Mutating an antibody Fv against an HTH arsR-type domain-containing protein

The target is a bacterial HTH arsR-type domain-containing protein: MKKTASAFKAIGEPNRLKIVELLSSGEKCVCEIEAALDLPQNLVSHHLRVLREADLITVCCEAQWKHYSLNKKSINSLAKNLQNLTHKKCSNISPRKSCTL

The starting Fv, its heavy (HC) and light (LC) chains each numbered sequentially: VH: QVQLVQSGAEVKKPGESLKISCKGSGYTSRYLPIGWVRQKPGKGLEWVGIIFIRDSITRYSPSFQGLVTFSADKSSSTAYLQWSSLQASDTAIYYCARLNVGIPSYHMDVWGQGTTVTVSS VL: QSVLTQPPSASGTPGQRVTISCSGGSSNIGSNYVNWYQQLPATAPKLLIYNNNQRPSGVSDRFSGSKSGTSASLAISGLQSVDEADYFCAARGPRGILYLFGGGTKLTVL

Backbone model:
């Protein structure tokens, strides 16, 4: 529950959602992400850190380069968790008396 | 050795379209970042923008946004700079250069020979 | 006007040490590394100095760079007639991949 809420908080920011969308086409370096987003490098690095700590992206170091990729397993799990909420059956709970509005 | 070879000189009239090329060989970076630089006659260097050939991510300098278009052909390691409608003020030498984006300074360590574009009525 | 300011010209005699200045602001030189490019007459620019003070392979150790605050300097020791060229400083700007060039300095060897 805490991990799911943190993941939604991480993805629910416009720039971080754009980063996730950008990475859907494959791995990127910070330089490519900076070019695509038109943001200062330190702000891009902050967003990447938030997404990585929420386990929504992965980082790989190759020589001096950092490559970022989607964590597709984590993202798919998040989507399944949300879908599961819509498939729950209603319980036999009495309606509230004041459901008038 | 990394080398960049640009297409030949162009003489055009205002209103005509143009596409010039920058072909690379010997690349060591899988991102294939190519910068474009303009130099008007007797003037200094101006940043036009960058394209990453691998995935066609582009960033234009604000003063060139909407005036030019970058494109690339990954299979031939070629970057393109294109105008839909040339103006006399586009008369310049256009250089392509490889950016070393693995180094914090983002320096241009390999340069093409330049393409001279002349636009006159 | 260029965001990075260089003197339009500089001169020296063979054997002298000449410096070329480059002045910018906190959002470019102040926050980023400085590079220098040499452009010999009728040729493409060539990387001369990167990361403030690093020389690529094949560049003479007569060329050196430095950065302090929002300013950078290129020094040429043992000046030679072949050093007669235009010299450009460069740095990244505040956002995206905005790359900034100085206006250039024409060096004359007297």
């Amino acid at each position: 529950m805490k991990k799911t809420a943190s993941a939604f908080k991480a993805i629910g920011e416009p720039n971080r959602l754009k980063i996730v969308e950008l990475l859907s086409s494959g791995e990127k370096c910070v330089c490519e992400i900076e070019a695509a987003l038109d943001l200062p490098q330190n702000l891009v690095s902050h967003h990447l850190r938030v997404l990585r700590e929420a386990d929504l992206i992965t980082v790989c170091c190759e020589a001096q380069w950092k490559h970022y990729s989607l964590n597709k397993k984590s993202i798919n799990s998040l989507a399944k968790n949300l879908q599961n909420l819509t498939h729950k059956k209603c319980s036999n709970i009495s309606p509230r008396k004041s459901c008038t509005l | 050795q990394v080398q960049l070879v640009q297409s030949g000189a162009e003489v055009k009239k205002p209103g005509e379209s143009l596409k010039i090329s920058c072909k690379g060989s010997g690349y060591t970076s899988r991102y294939l970042p190519i910068g474009w630089v303009r130099q008007k006659p007797g003037k200094g260097l101006e940043w036009v923008g960058i394209i990453f050939i691998r995935d066609s991510i582009t960033r234009y300098s604000p003063s060139f946004q909407g005036l030019v278009t970058f494109s690339a052909d990954k299979s031939s390691s070629t970057a393109y700079l294109q105008w839909s409608s040339l103006q006399a003020s586009d008369t310049a030498i256009y250089y392509c250069a490889r950016l070393n984006v693995g180094i914090p300074s983002y320096h241009m360590d390999v340069w093409g020979q330049g393409t001279t574009v002349t636009v006159s009525s | 006007q260029s965001v990075l300011t260089q003197p339009p010209s500089a001169s020296g005699t063979p054997g002298q040490r000449v410096t070329i200045s480059c002045s910018g602001g906190s959002s470019n030189i102040g926050s980023n590394y400085v590079n220098w490019y040499q452009q010999l007459p009728a040729t493409a620019p060539k990387l001369l100095i990167y990361n403030n003070n690093q020389r690529p392979s094949g560049v003479s150790d007569r060329f050196s760079g430095s950065k302090s605050g929002t300013s950078a300097s290129l020094a040429i020791s043992g000046l030679q007639s072949v050093d007669e060229a235009d010299y450009f400083c460069a740095a990244r700007g505040p956002r995206g991949i905005l790359y900034l060039f100085g206006g250039g300095t024409k060096l004359t060897v007297l």

All structures and binding changes here come from computational prediction, and none was measured.

With LC G96N/I97L introduced, predicted affinity falls sharply. In the starting design, LC G96 makes a backbone-to-backbone hydrogen bond with target L39, and LC I97 rests on target A35. The variant cannot be placed reliably, and neither mutation can be blamed alone.

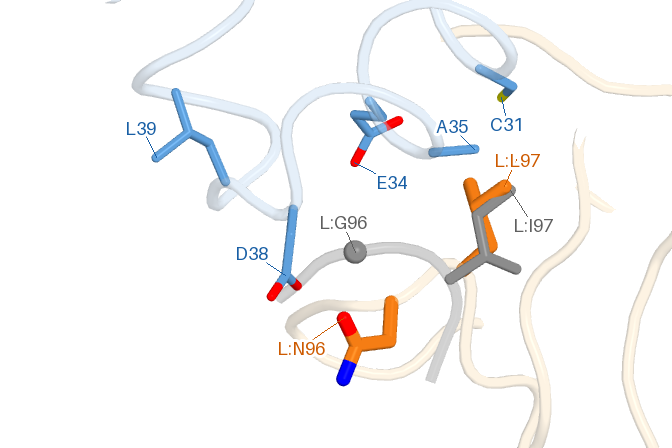
LC G96N/I97L beside target C31, E34, A35, D38 and L39, with old side chains gray, new ones orange and target residues blue. In every panel, a dashed line is a polar contact in that particular model; the text counts only contacts that most of the models share.

The next change is HC R54E/D55N with LC G96S, and the modelled hold is neither tighter nor looser. HC 54 and 55 give up salt bridges to target E27, E32 and K28, but also shed their like-charge neighbours, and HC N55 hydrogen bonds to E32. LC S96 trades the bond to target L39 for packing against D38. Losses and gains may cancel, and the starting design remains the incumbent.

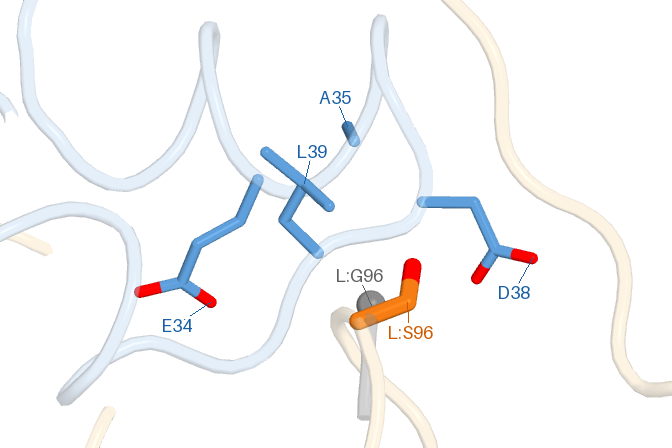
LC G96S with target E34, A35, D38 and L39.

Should HC S29L be adopted, the target is expected to be held far more weakly. The serine only grazes target W65. Leucine may be too bulky here, but there is no trustworthy pose to check that against.

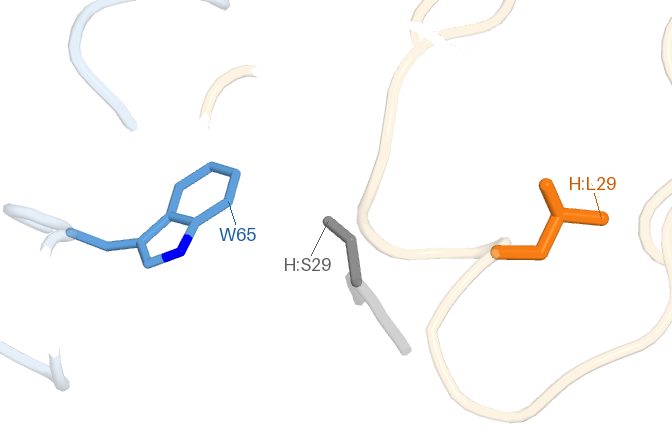
HC S29L laid onto the earlier pose, near target W65.

HC R54N/D55Y/V101T makes the Fv a better predicted binder than the incumbent. HC N54 withdraws from the interface, losing the arginine's salt bridges along with its closeness to the positive target K28. HC Y55 replaces a salt bridge with packing against target G26 and K28 and a bond to the E27 backbone. HC T101 keeps valine's contact with target C31, and its hydroxyl allows a hydrogen bond to W65. The contributions cannot be separated, and all three are carried forward.

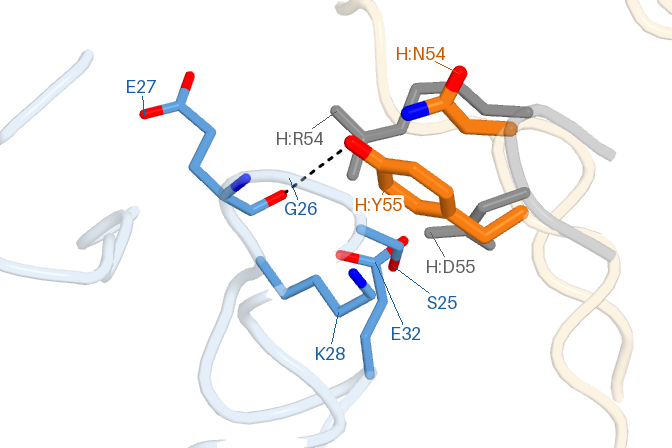
HC R54N/D55Y with target S25, G26, E27, K28 and E32.

With HC Y55D/R59W added, computed affinity rises. HC 55 returns to aspartate and regains its salt bridge to target K28, though it lies near E32 again. HC W59 loses arginine's salt bridge to target D38 and its bonds to the A35 and A36 backbone, yet still covers A35 and D38 and hydrogen bonds to D38. A broad ring may suit this helix end. The pair joins the incumbent.

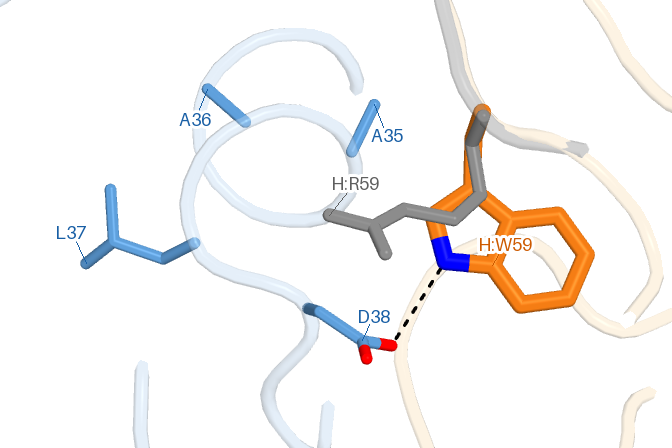
HC R59W with target A35, A36, L37 and D38.

The mutation is LC P94E, and the predicted hold is tighter. Proline and glutamate both merely brush the target loop around P40, so direct contacts do not explain it. Nearby, LC N32 gains a hydrogen bond to target Q41 and LC R92 packs against the same residue, suggesting that CDR-L3 settles differently without proline. The mutation is kept.

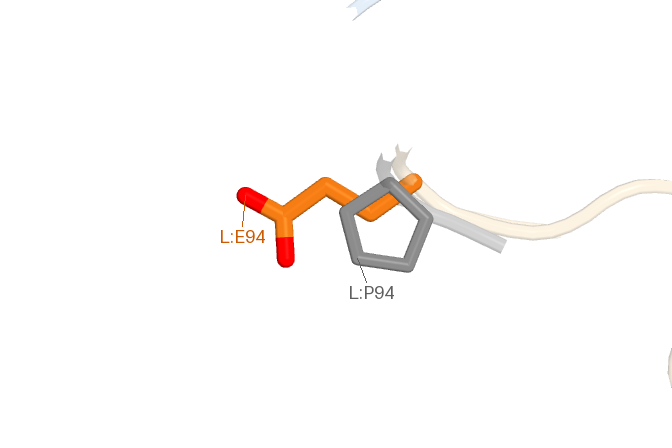
LC P94E, with no target residue close enough to draw.

If HC F52Y and LC G96T are adopted, the modelled grip becomes much weaker. HC F52 lies against C31 and E32 of the target helix, where an added hydroxyl may not fit, while threonine could disturb the backbone bond at LC 96. No dependable pose emerges to distinguish these possibilities.

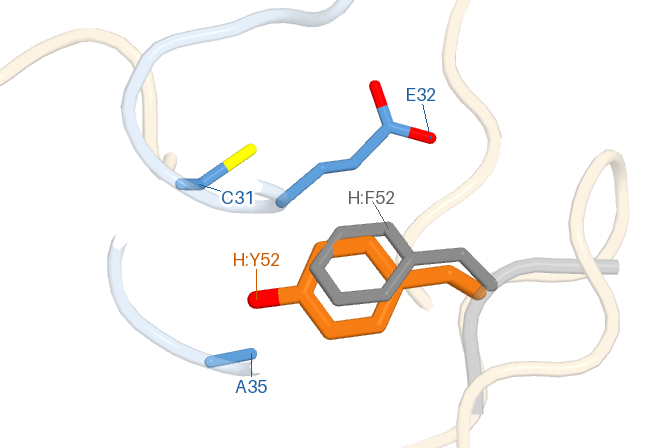
HC F52Y with target C31, E32 and A35.

HC R30Q leaves predicted binding on par with the incumbent. Salt bridges to target E27 and E62 give way to a hydrogen bond to E27, so the charge seems dispensable. The incumbent keeps its arginine.

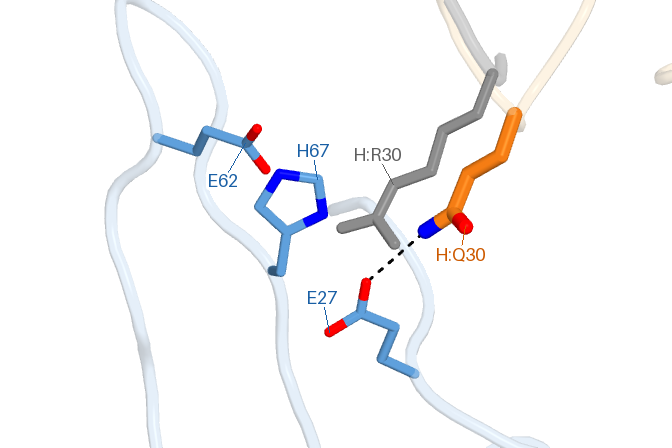
HC R30Q with target E27, E62 and H67.

With HC F52W and LC G96E in place, computed affinity drops steeply. The tryptophan reaches further than phenylalanine, adding target C29 and A35, but HC W59 leaves target D38 and LC E96 loses the bond to L39. The larger ring may displace its neighbours, or the glutamate may be unwelcome beside an acidic stretch of the target.

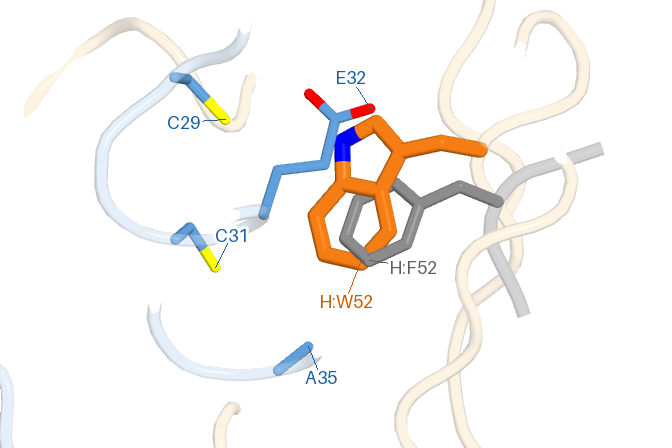
HC F52W with target C29, C31, E32 and A35.

For HC D55T/W59R/G102A, the predicted effect is a looser hold. HC T55 swaps the salt bridge to target K28 for packing and a hydrogen bond to E32, HC R59 recovers its original contacts, and HC A102 now presses on target W65. Meanwhile LC N32 and LC R92 lose their recently gained contacts with target Q41. The result fits a preference for tryptophan at HC 59 without isolating it.

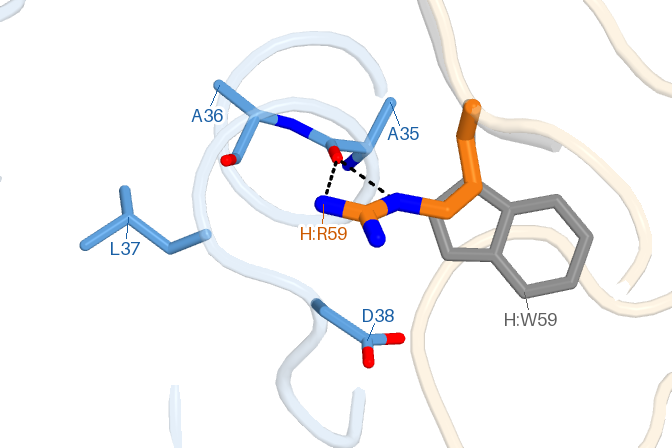
HC W59R with target A35, A36, L37 and D38.

Should HC I57W be adopted, the target is predicted to be held much more weakly. Isoleucine sits against target K28 and E32, whereas tryptophan shifts to E32 and A35. The hydrogen bonds from HC Y31 to target H67 and from HC W59 to target D38 disappear, as though the bulk pushes the interface out of register.

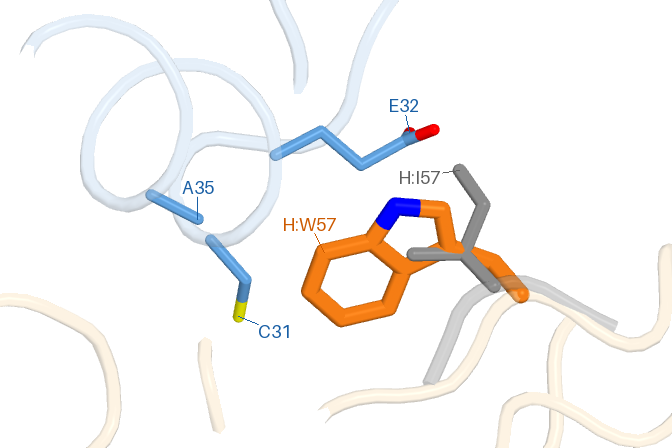
HC I57W with target C31, E32 and A35, the old binder laid onto the new pose.

HC F52H makes the Fv far inferior to the incumbent in modelled binding. No reliable pose results, but this mutation stands alone, so the position clearly matters. The smaller, more polar ring probably cannot replace phenylalanine's packing against target C31 and E32.

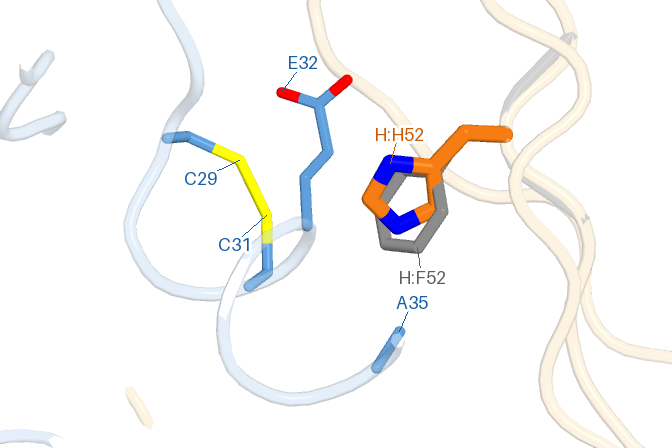
HC F52H laid onto the earlier pose, with target C29, C31, E32 and A35.

With HC D55H and LC G96N introduced, predicted affinity falls a long way. Histidine exchanges the salt bridge to target K28 for packing and a hydrogen bond to E32. LC N96 leans on target E34 instead of bonding to L39, and both LC N32 and LC R92 lose hydrogen bonds to target Q41. A displaced CDR-L3 is plausible, though either mutation could contribute.

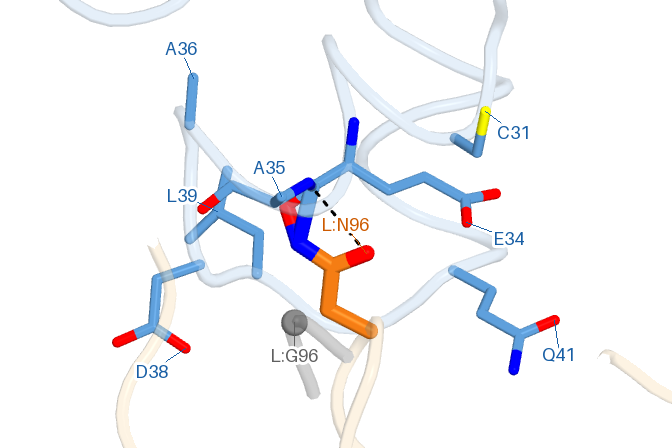
LC G96N with target residues including E34, D38, L39 and Q41.

The change is HC I103T, and the computed hold is about the same. Isoleucine packs against target Q64 while threonine scarcely reaches it, so this contact appears to count for little. The incumbent stands.

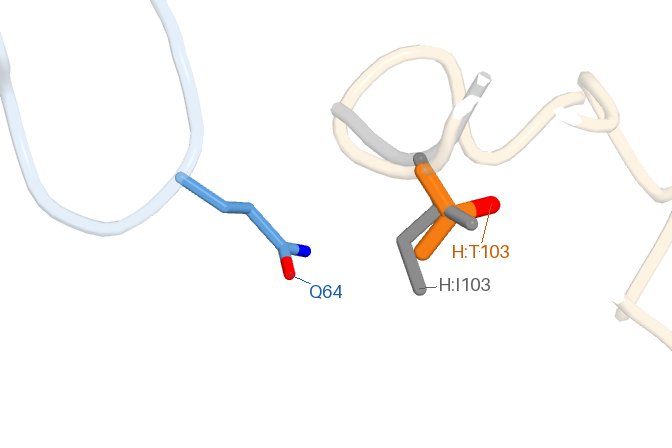
HC I103T with target Q64.

Adopting HC S29G with LC R92V is expected to weaken the hold greatly. HC 29 has no lasting contact before or after. At LC 92, the short, neutral valine loses arginine's salt bridge to target E34 and its bonding and packing with Q41, and LC N32 and LC R95 lose contacts too. That is the likelier cause, although glycine could also loosen CDR-H1.

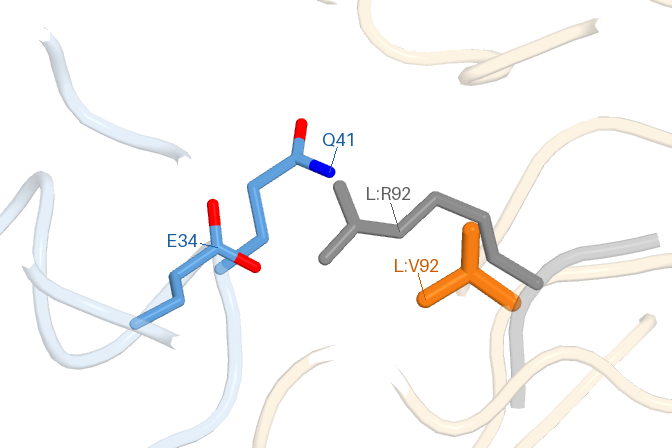
LC R92V with target E34 and Q41.

LC I97Y makes a much poorer predicted binder than the incumbent. Tyrosine keeps isoleucine's contacts with target E34 and A35 and adds C31, but LC R92 loses its hydrogen bond to target Q41 and LC R95 its packing against target D38. The ring apparently finds room at its neighbours' expense.

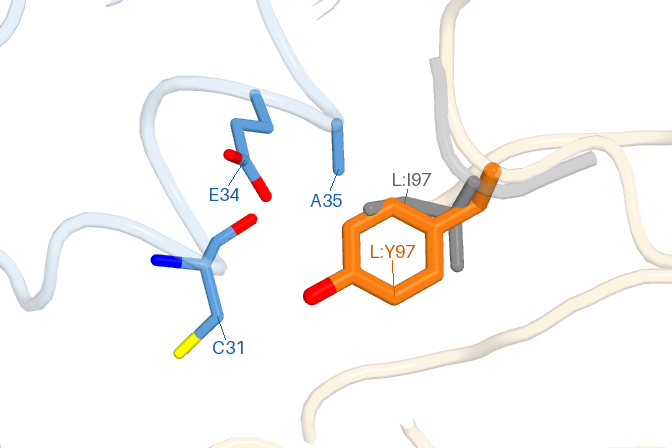
LC I97Y with target C31, E34 and A35.

With HC F52T and LC G96L introduced, modelled affinity falls heavily. The variant removes the ring over target C31 and E32 and adds bulk where glycine bonds to target L39. Either could be costly, and the pose is too uncertain to say more.

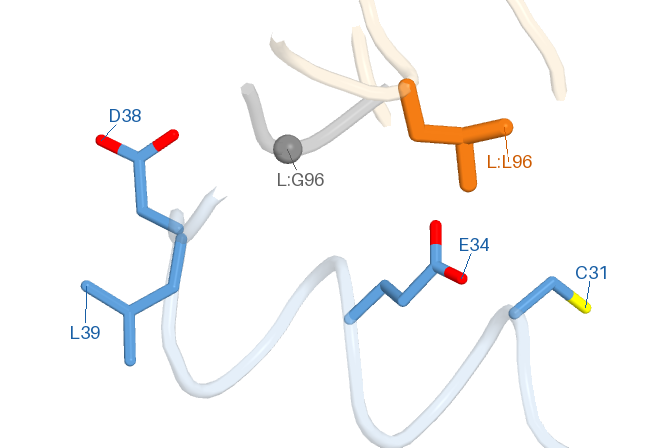
LC G96L with target C31, E34, D38 and L39.

The best design carries HC R54N/R59W/V101T and LC P94E, has a confidently modelled interface, and is predicted to bind far better than the start: VH: QVQLVQSGAEVKKPGESLKISCKGSGYTSRYLPIGWVRQKPGKGLEWVGIIFINDSITWYSPSFQGLVTFSADKSSSTAYLQWSSLQASDTAIYYCARLNTGIPSYHMDVWGQGTTVTVSS VL: QSVLTQPPSASGTPGQRVTISCSGGSSNIGSNYVNWYQQLPATAPKLLIYNNNQRPSGVSDRFSGSKSGTSASLAISGLQSVDEADYFCAARGERGILYLFGGGTKLTVL

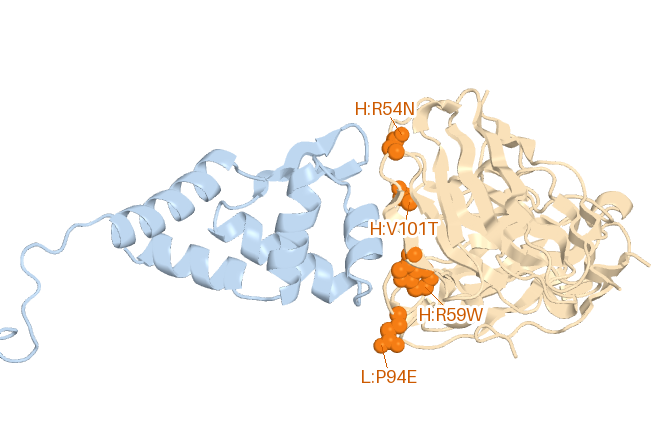
The final complex, target pale blue and binder pale orange, with side chains that differ from the start as orange spheres.

The predictions favor a binder that covers the target helix at C31, E32, E34 and A35 with closely fitted hydrophobic side chains: phenylalanine at HC 52 and isoleucines at HC 57 and LC 97. HC Y31 and HC Y106 add aromatic packing and hydrogen bonds, though neither was varied. Around this core, the favored set has tryptophan at HC 59 over target A35 and D38, aspartate at HC 55 facing target K28, threonine at HC 101 bonding to target W65, and neutral asparagine at HC 54, each supported only in combination.

In CDR-L3, the predictions favor arginine at LC 92 for target E34 and Q41, glutamate over proline at LC 94, and glycine at LC 96 for the target L39 backbone, with LC R95 lying along target D38 to P40. Serine at LC 96 is tolerated in one combination, but every variant with a larger residue there fares far worse, always alongside another mutation. HC 30 and HC 103 accept smaller polar residues. The things to avoid are leucine at HC 29, replacing HC F52, and large aromatics at HC 57 or LC 97, whose new packing comes with the loss of hydrogen bonds elsewhere.